# A minibinder at the surface of RsmD

The starting design was a 66-residue minibinder with three helices, set against the 16S rRNA (guanine(966)-N(2))-methyltransferase RsmD from the Terrabacteria group. All structures and binding outcomes here were computed, and none was measured.

Target sequence: MARLRVGGGESRGRRLKAPKGIRPTQSMVKAAIFNIVGPGIEGAHVLDLFAGSGAIGIEALSRGAAEVTFVDREPRGLAILRQNLDALELKERARVVRGDVVRWLESSPEPLTRAGLVFLDPPYEDVVLDRALRVLDRMLTDAVVVAEHSRRQTLPALTRLKVDRERRYGDTMVTVLRVAPGARTAHTE

Starting binder: MDVKKMSPEEKEKLFIKLMPEMIKEYEKMKENGDSGVTEEEFAEDMKSFISSFESNPIAFFVFILN

Here is the predicted structure of the unmutated complex.
Amino acid sequence: MARLRVGGGESRGRRLKAPKGIRPTQSMVKAAIFNIVGPGIEGAHVLDLFAGSGAIGIEALSRGAAEVTFVDREPRGLAILRQNLDALELKERARVVRGDVVRWLESSPEPLTRAGLVFLDPPYEDVVLDRALRVLDRMLTDAVVVAEHSRRQTLPALTRLKVDRERRYGDTMVTVLRVAPGARTAHTE
Amino acid sequence: MDVKKMSPEEKEKLFIKLMPEMIKEYEKMKENGDSGVTEEEFAEDMKSFISSFESNPIAFFVFILN
């Protein structure tokens, strides 16, 4: 059996590496997210909260999501997102919202009721994750929430959303939450 | 850096270079106690990674680079 010896060429004082901008840990996190939620993406209405340039929501569209709503306050990321959606011909199934994510969640009951999958990746070391999760806990009806956060961040106490799965790559934690079977929203009563 | 201008061959070569880097980083995390992910779970996660590239290489690199 012939064995190919894979040697990364080493130049004097520097190894040849993957192209700039690709980070293995973040790539593993993204792979884990879609391994876990991939079966549920086809036909889903998806929220990409704190979307940035929209990497996660774009992947969901590529996997057959019916619609993705991207929410972020930063115009630079949203400009890149719009360019990517146009270049990939995904605009027809995308909605791009510029605004404060928590405020948008509090004023948007209809999108939250329709959502089947929610991505949540706010800035680290920020109370914004807690606030977003508390709104989602009250308002989601039948959805999966994927929260990317520091492994050192403790999630708030929630009543309807329950942790289903966790994945940890380095300092990054992915927590998958689902609405508990038979739970009712306090809002709908 | 402009993924849309890359040929299919260039995209595949770039993807092939990524796999060893992913494996190396995972093994480093295991040695340091920095991962709660088993080898079986990592393998399943990497199948999802491969599937993303095969399905839409351009969207894949937008996904990975952002």

Binder helix 1 lay along target P19, I22, P24 and M28, and the following loop ran beside target R168 and G170. Helix 2 crossed target A31 and N35, while helix 3 reached target K30, A55 and L88. Below, residues belong to the binder unless marked as the target's.

## Helix 2 and its flanks

Trial 1 combined L14->W/E25->M/D45->I. L14 touched target P19, and E25 hydrogen-bonded to target T25. D45 rested on target A31 and A32, hydrogen-bonded to target N35 and Y169, and formed a salt bridge with target R167. In predicted binding, the variant was inferior to the starting design. The replacements kept the packing but lost these polar bonds, a likely cost that could not be assigned to one mutation.

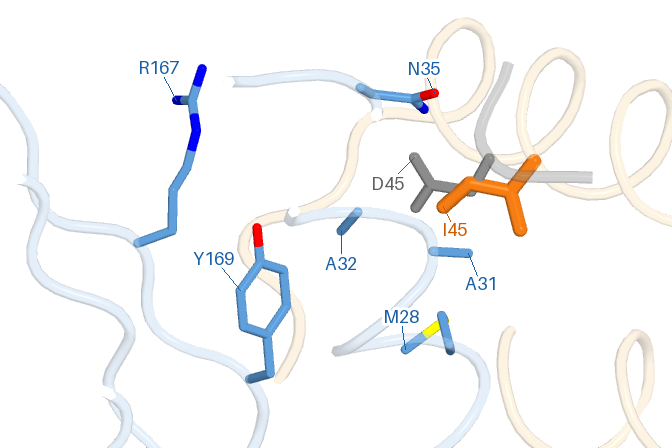
D45->I near target N35, R167 and Y169, with the old side chain gray, the new one orange and target residues blue. The close-ups each come from a single predicted structure, whose polar contacts are dashed; the text counts only contacts that most of the models share.

Trial 2 changed that same aspartate alone, with D45->N. The change seemed to hurt modelled binding. N45 still bonded to target N35, but no longer to target Y169 or R167, and the pose shifted. Asparagine is about the size of aspartate, so the missing charge probably mattered.

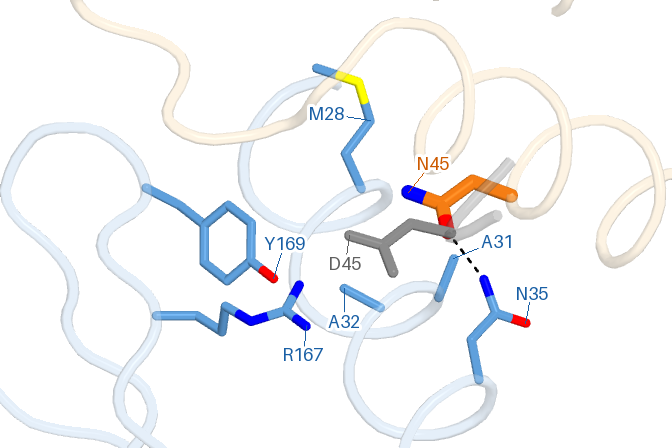
D45->N beside target N35, R167 and Y169.

Trial 3 made A59->L in helix 3, where alanine touched target L88. This seemed not to matter for predicted binding. Leucine also reached target S62, but neighbouring I58 and V62 lost contacts, perhaps cancelling the gain.

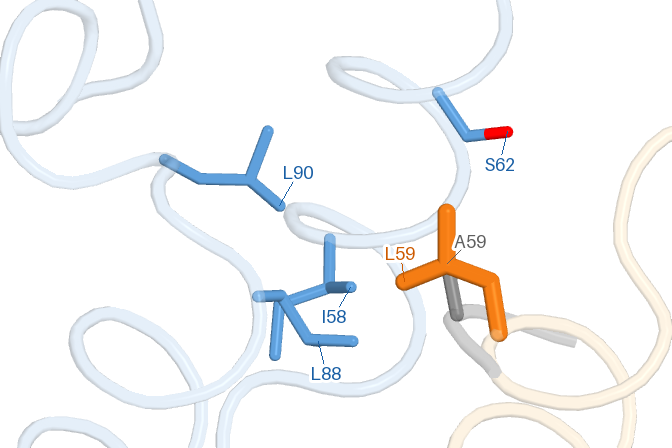
A59->L beside target I58, S62 and L88.

Trial 4 combined D34->L/G36->Y/E44->R/S55->D. The backbones of D34 and G36 bonded to target R168, while E44 and S55 only grazed target N35 and S62, respectively. Computed affinity fell far below that of the working design, still the starting sequence. The binder could not be placed reliably, leaving no contacts to explain the drop.

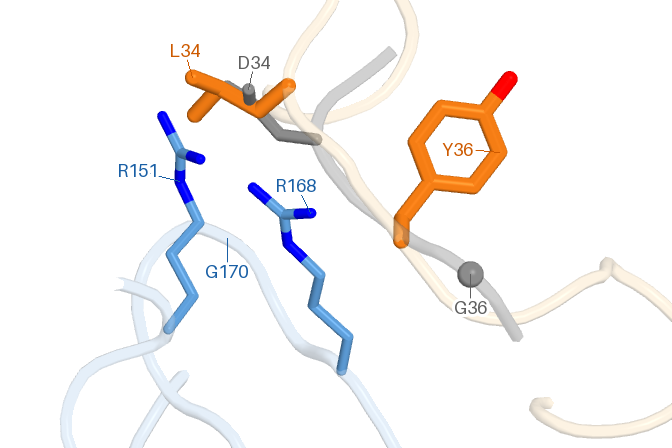
D34->L/G36->Y with target R151, R168 and G170.

Trial 5 paired E44->D/D45->S, altering a marginal contact with target N35 and the aspartate that bridged to target R167. The pair was predicted to disfavor binding. D44 remained peripheral, and S45 kept only its contact with target A31. Losing the polar network of D45 was again the likely cause.

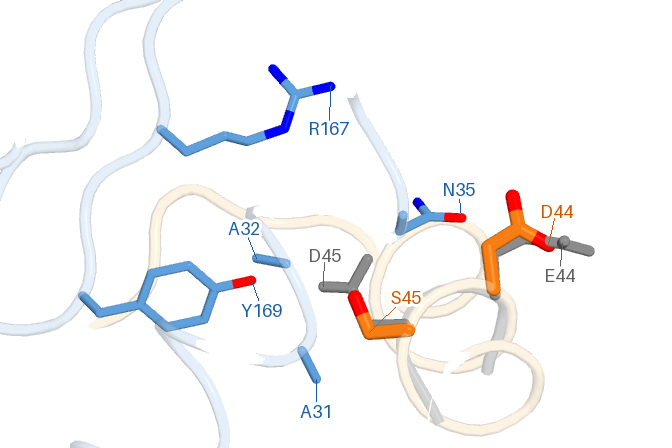
E44->D/D45->S near target A31, N35, R167 and Y169.

## The loop and the surrounding helices

Trial 6 made E21->A/D34->E/G36->D. E21 brushed target K17, A18 and P24, and both loop residues held target R168 through their backbones. In modelled binding, the variant was on par with the working design. E34 preserved its backbone bonds, and D36 bonded to the backbone of target R168. The loop apparently tolerated these acidic side chains, although E41 lost its salt bridge to target R167.

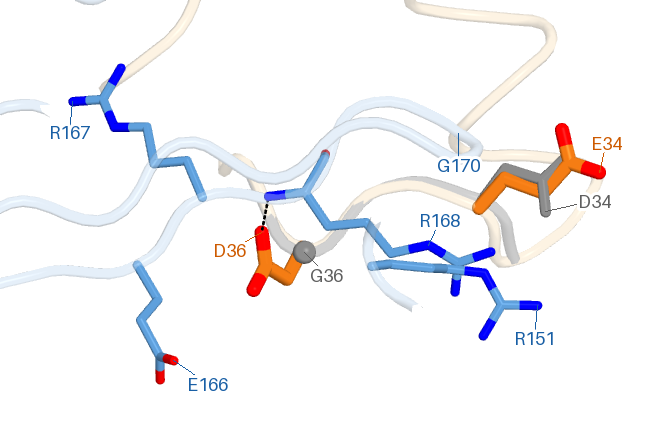
D34->E/G36->D near target R167, R168 and G170.

Trial 7 tested G36->N alone, replacing the glycine whose backbone paired with target R168. The change seemed to help predicted binding and entered the working design. N36 hydrogen-bonded to the backbones of target E166 and R168 and lay against target R167. An amide can both donate and accept hydrogen bonds, which probably suited this strand.

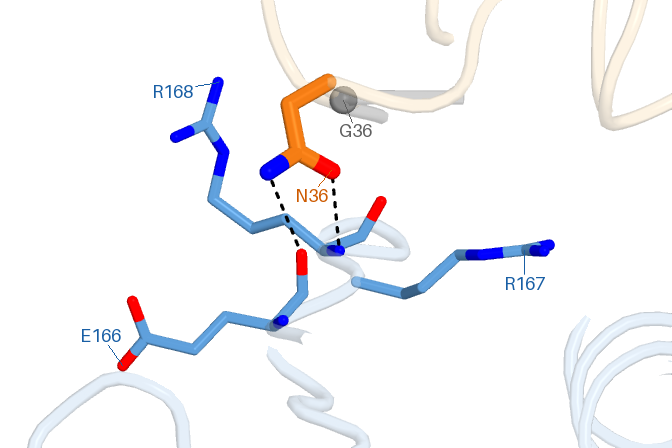
G36->N beside target E166, R167 and R168.

Trial 8 paired L18->I/S55->R. L18 touched target I22 and S27, while S55 had no consistent partner. The pair seemed to improve computed binding and was carried forward. I18 retained target I22, and R55 lay against target R63. That added packing may have outweighed repulsion between the arginines, but neither mutation was tested alone.

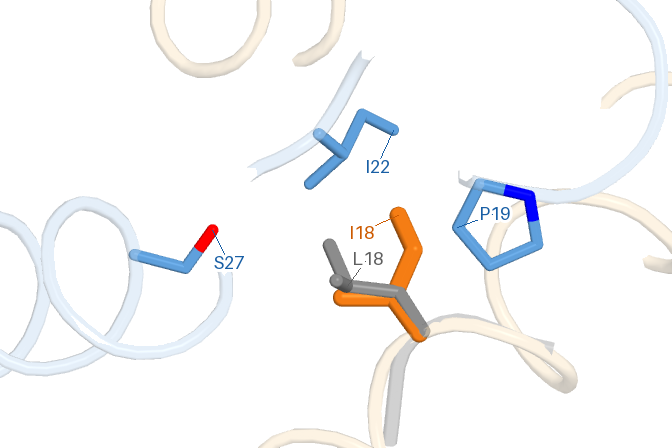
L18->I near target P19, I22 and S27.

Trial 9 made F63->K, replacing a ring nestled among target K30, F34, A55, I56 and E59. Predicted affinity decreased relative to the working design. Lysine kept the backbone bond to target K30 but lost target F34 and I56, suggesting that this site preferred a broader, nonpolar side chain.

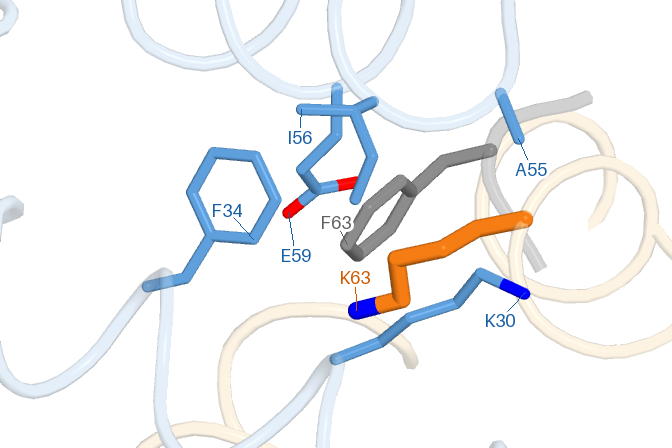
F63->K among target K30, F34, A55, I56 and E59.

Trial 10 made N36->Q, lengthening the amide that bonded to target E166 and R168. Its modelled influence on binding was neutral, and N36 stayed. Q36 bonded only to target R168, while the pose shifted and Y26 and F42 met target Y169. Either amide appeared acceptable, so the bond to target E166 was probably dispensable.

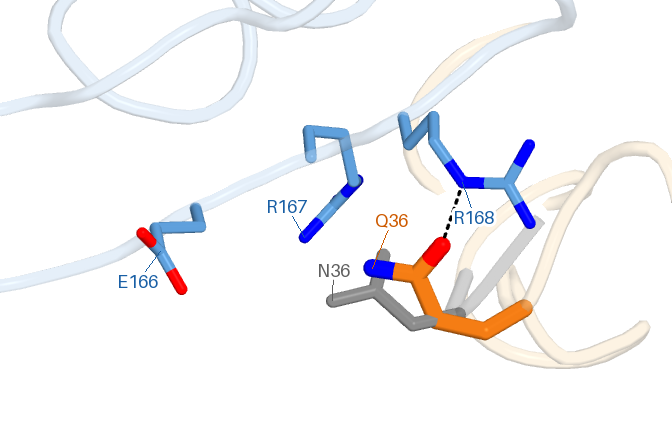
N36->Q beside target E166, R167 and R168.

## Around helix 3

Trial 11 combined D34->E/A59->V/L65->F. The D34 backbone held target R168 and G170, A59 touched target L88, and L65 touched target I22. In predicted binding, the variant was superior to the working design and replaced it. E34 and F65 kept the same partners, while V59 added target S62. Leucine had also reached that serine without benefit, so the contacts did not clearly explain the gain.

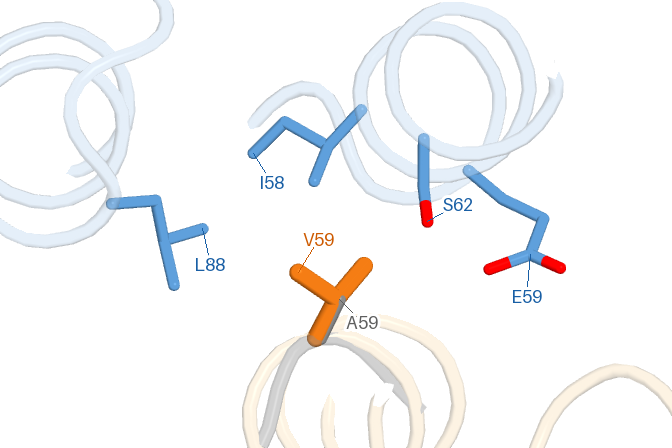
A59->V near target I58, E59, S62 and L88.

Trial 12 made F49->L/V62->Y/F63->L. F49 touched target S27 and A31, V62 touched target N84 and L88, and F63 occupied the site around target A55 and I56. The changes seemed to help modelled binding, and all were kept. Y62 hydrogen-bonded to target N84 and the backbone of target S53, and lay against target A55 and I58. L49 retained target A31, and L63, unlike lysine, retained target I56. Tyrosine's mix of packing and hydrogen bonding was a plausible contributor, though its effect was not isolated.

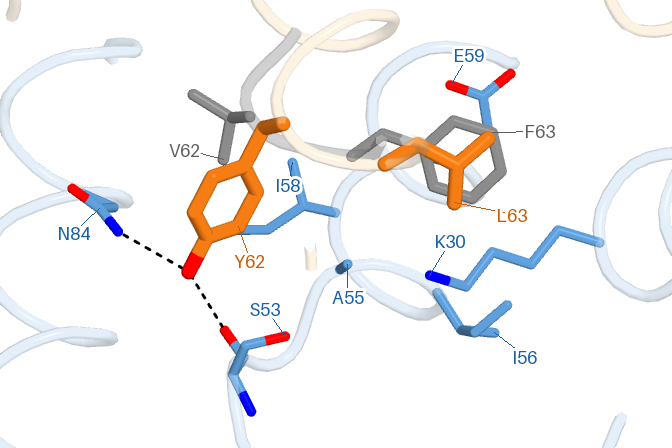
V62->Y/F63->L among target S53, A55, I56, I58 and N84.

## The N-terminus and the helical faces

Trial 13 paired K4->T/K17->S. K4 only skimmed target A87, and K17 had no lasting contact. The pair seemed not to matter for computed binding and was set aside. T4 found no stable partner, while S17 touched target L16. Both positions seemed peripheral in this pose.

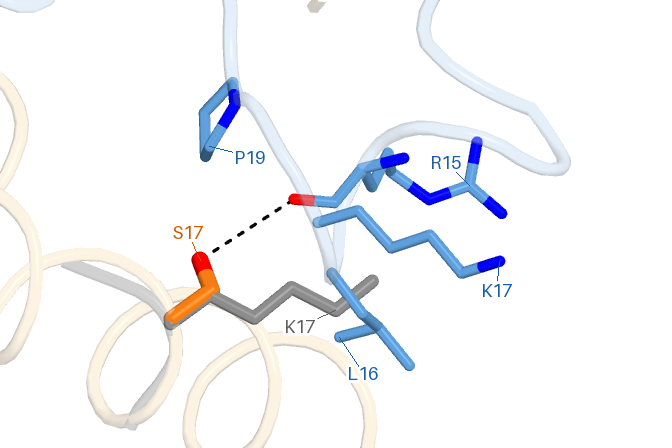
K17->S near target R15, L16 and K17.

Trial 14 repeated that pair within K4->T/K17->S/M22->I/I58->L. M22 had touched target I22, P24, S27 and M28, and I58 had touched target L88. Predicted affinity increased, and this became the working design. Binder I22 kept those partners except target P24, and L58 met target M1. T4 now lay on target M1, R3 and L4, D2 met target R15, and V3 paired backbones with target L16. Given trial 13, the gain probably required M22->I, I58->L or both, perhaps by letting the N-terminus settle against the target.

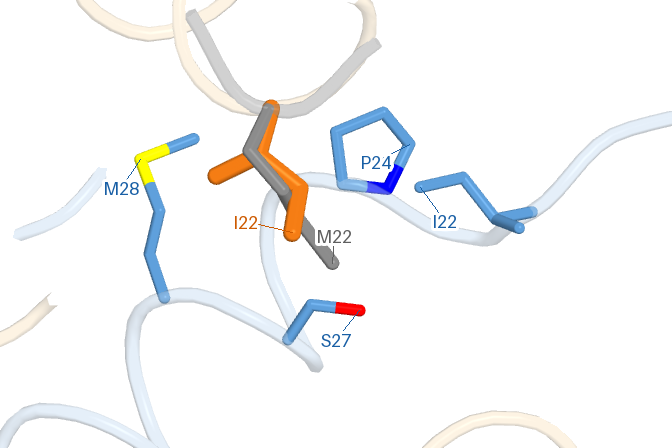
Binder M22->I near target I22, P24, S27 and M28.

Trial 15 paired I18->R/L63->R. I18 rested on target I22, and L63 on target K30, A55, I56 and E59. The pair was predicted to disfavor binding strongly. R18 still touched target I22. R63 gained a salt bridge to target E59 but lost target I56 and the backbone bond to target K30. Charge at nonpolar contacts was probably costly, as with F63->K, though either arginine could have contributed.

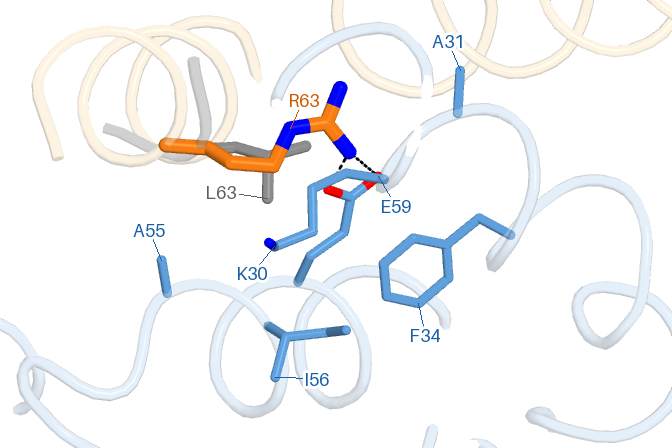
L63->R among target K30, A55, I56 and E59.

Trial 16 made S48->V. The serine sat against target F34 and N35 and hydrogen-bonded to the backbone of target A31. In expected binding, the variant was inferior to the working design. Valine kept the packing but had no hydroxyl for that bond, and the distant D2 and V3 contacts also disappeared. Either loss could explain the result.

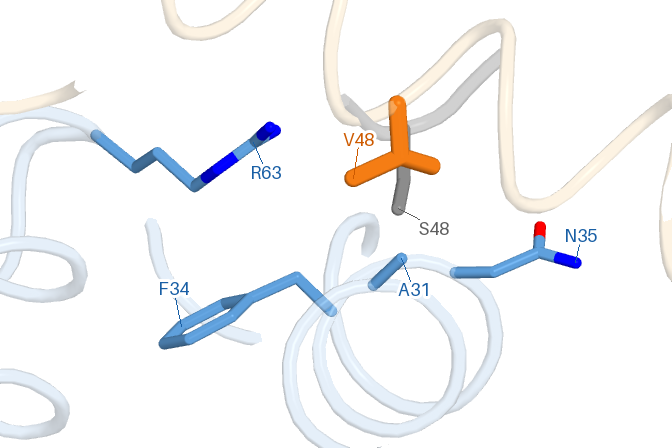
S48->V near target A31, F34, N35 and R63.

## The whole interface

The best design came from trial 14 and was predicted to bind far better than the start, in a confidently modelled pose. It carried K4->T/K17->S/L18->I/M22->I/D34->E/G36->N/F49->L/S55->R/I58->L/A59->V/V62->Y/F63->L/L65->F.

Final binder: MDVTKMSPEEKEKLFISIMPEIIKEYEKMKENGESNVTEEEFAEDMKSLISSFERNPLVFFYLIFN

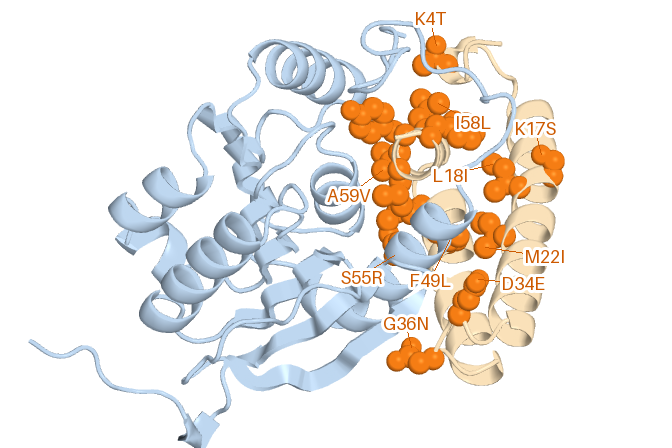
The final complex, with the target pale blue, the binder pale orange and side chains that differ from the start as orange spheres.

The predictions favor a polar centre on helix 2: aspartate at 45 facing target N35, R167 and Y169, and serine at 48 bonding to the backbone of target A31. In the loop, they favor an amide at 36 beside target R168, with either aspartate or glutamate at 34 supplying backbone bonds.

Around this centre, they favor nonpolar side chains at 18 and 22 along the stretch from target I22 to M28, and at 63 against target A55 and I56. Valine at 59, tyrosine at 62, phenylalanine at 65 and an N-terminus paired with target L16 belonged to favored combinations, though their separate contributions remain unknown. The predictions argue against removing the charge at 45 or the hydroxyl at 48, and against placing a positive side chain at 63. On evidence from combined mutations only, they also discourage arginine at 18 and bulky hydrophobic residues at 34 and 36.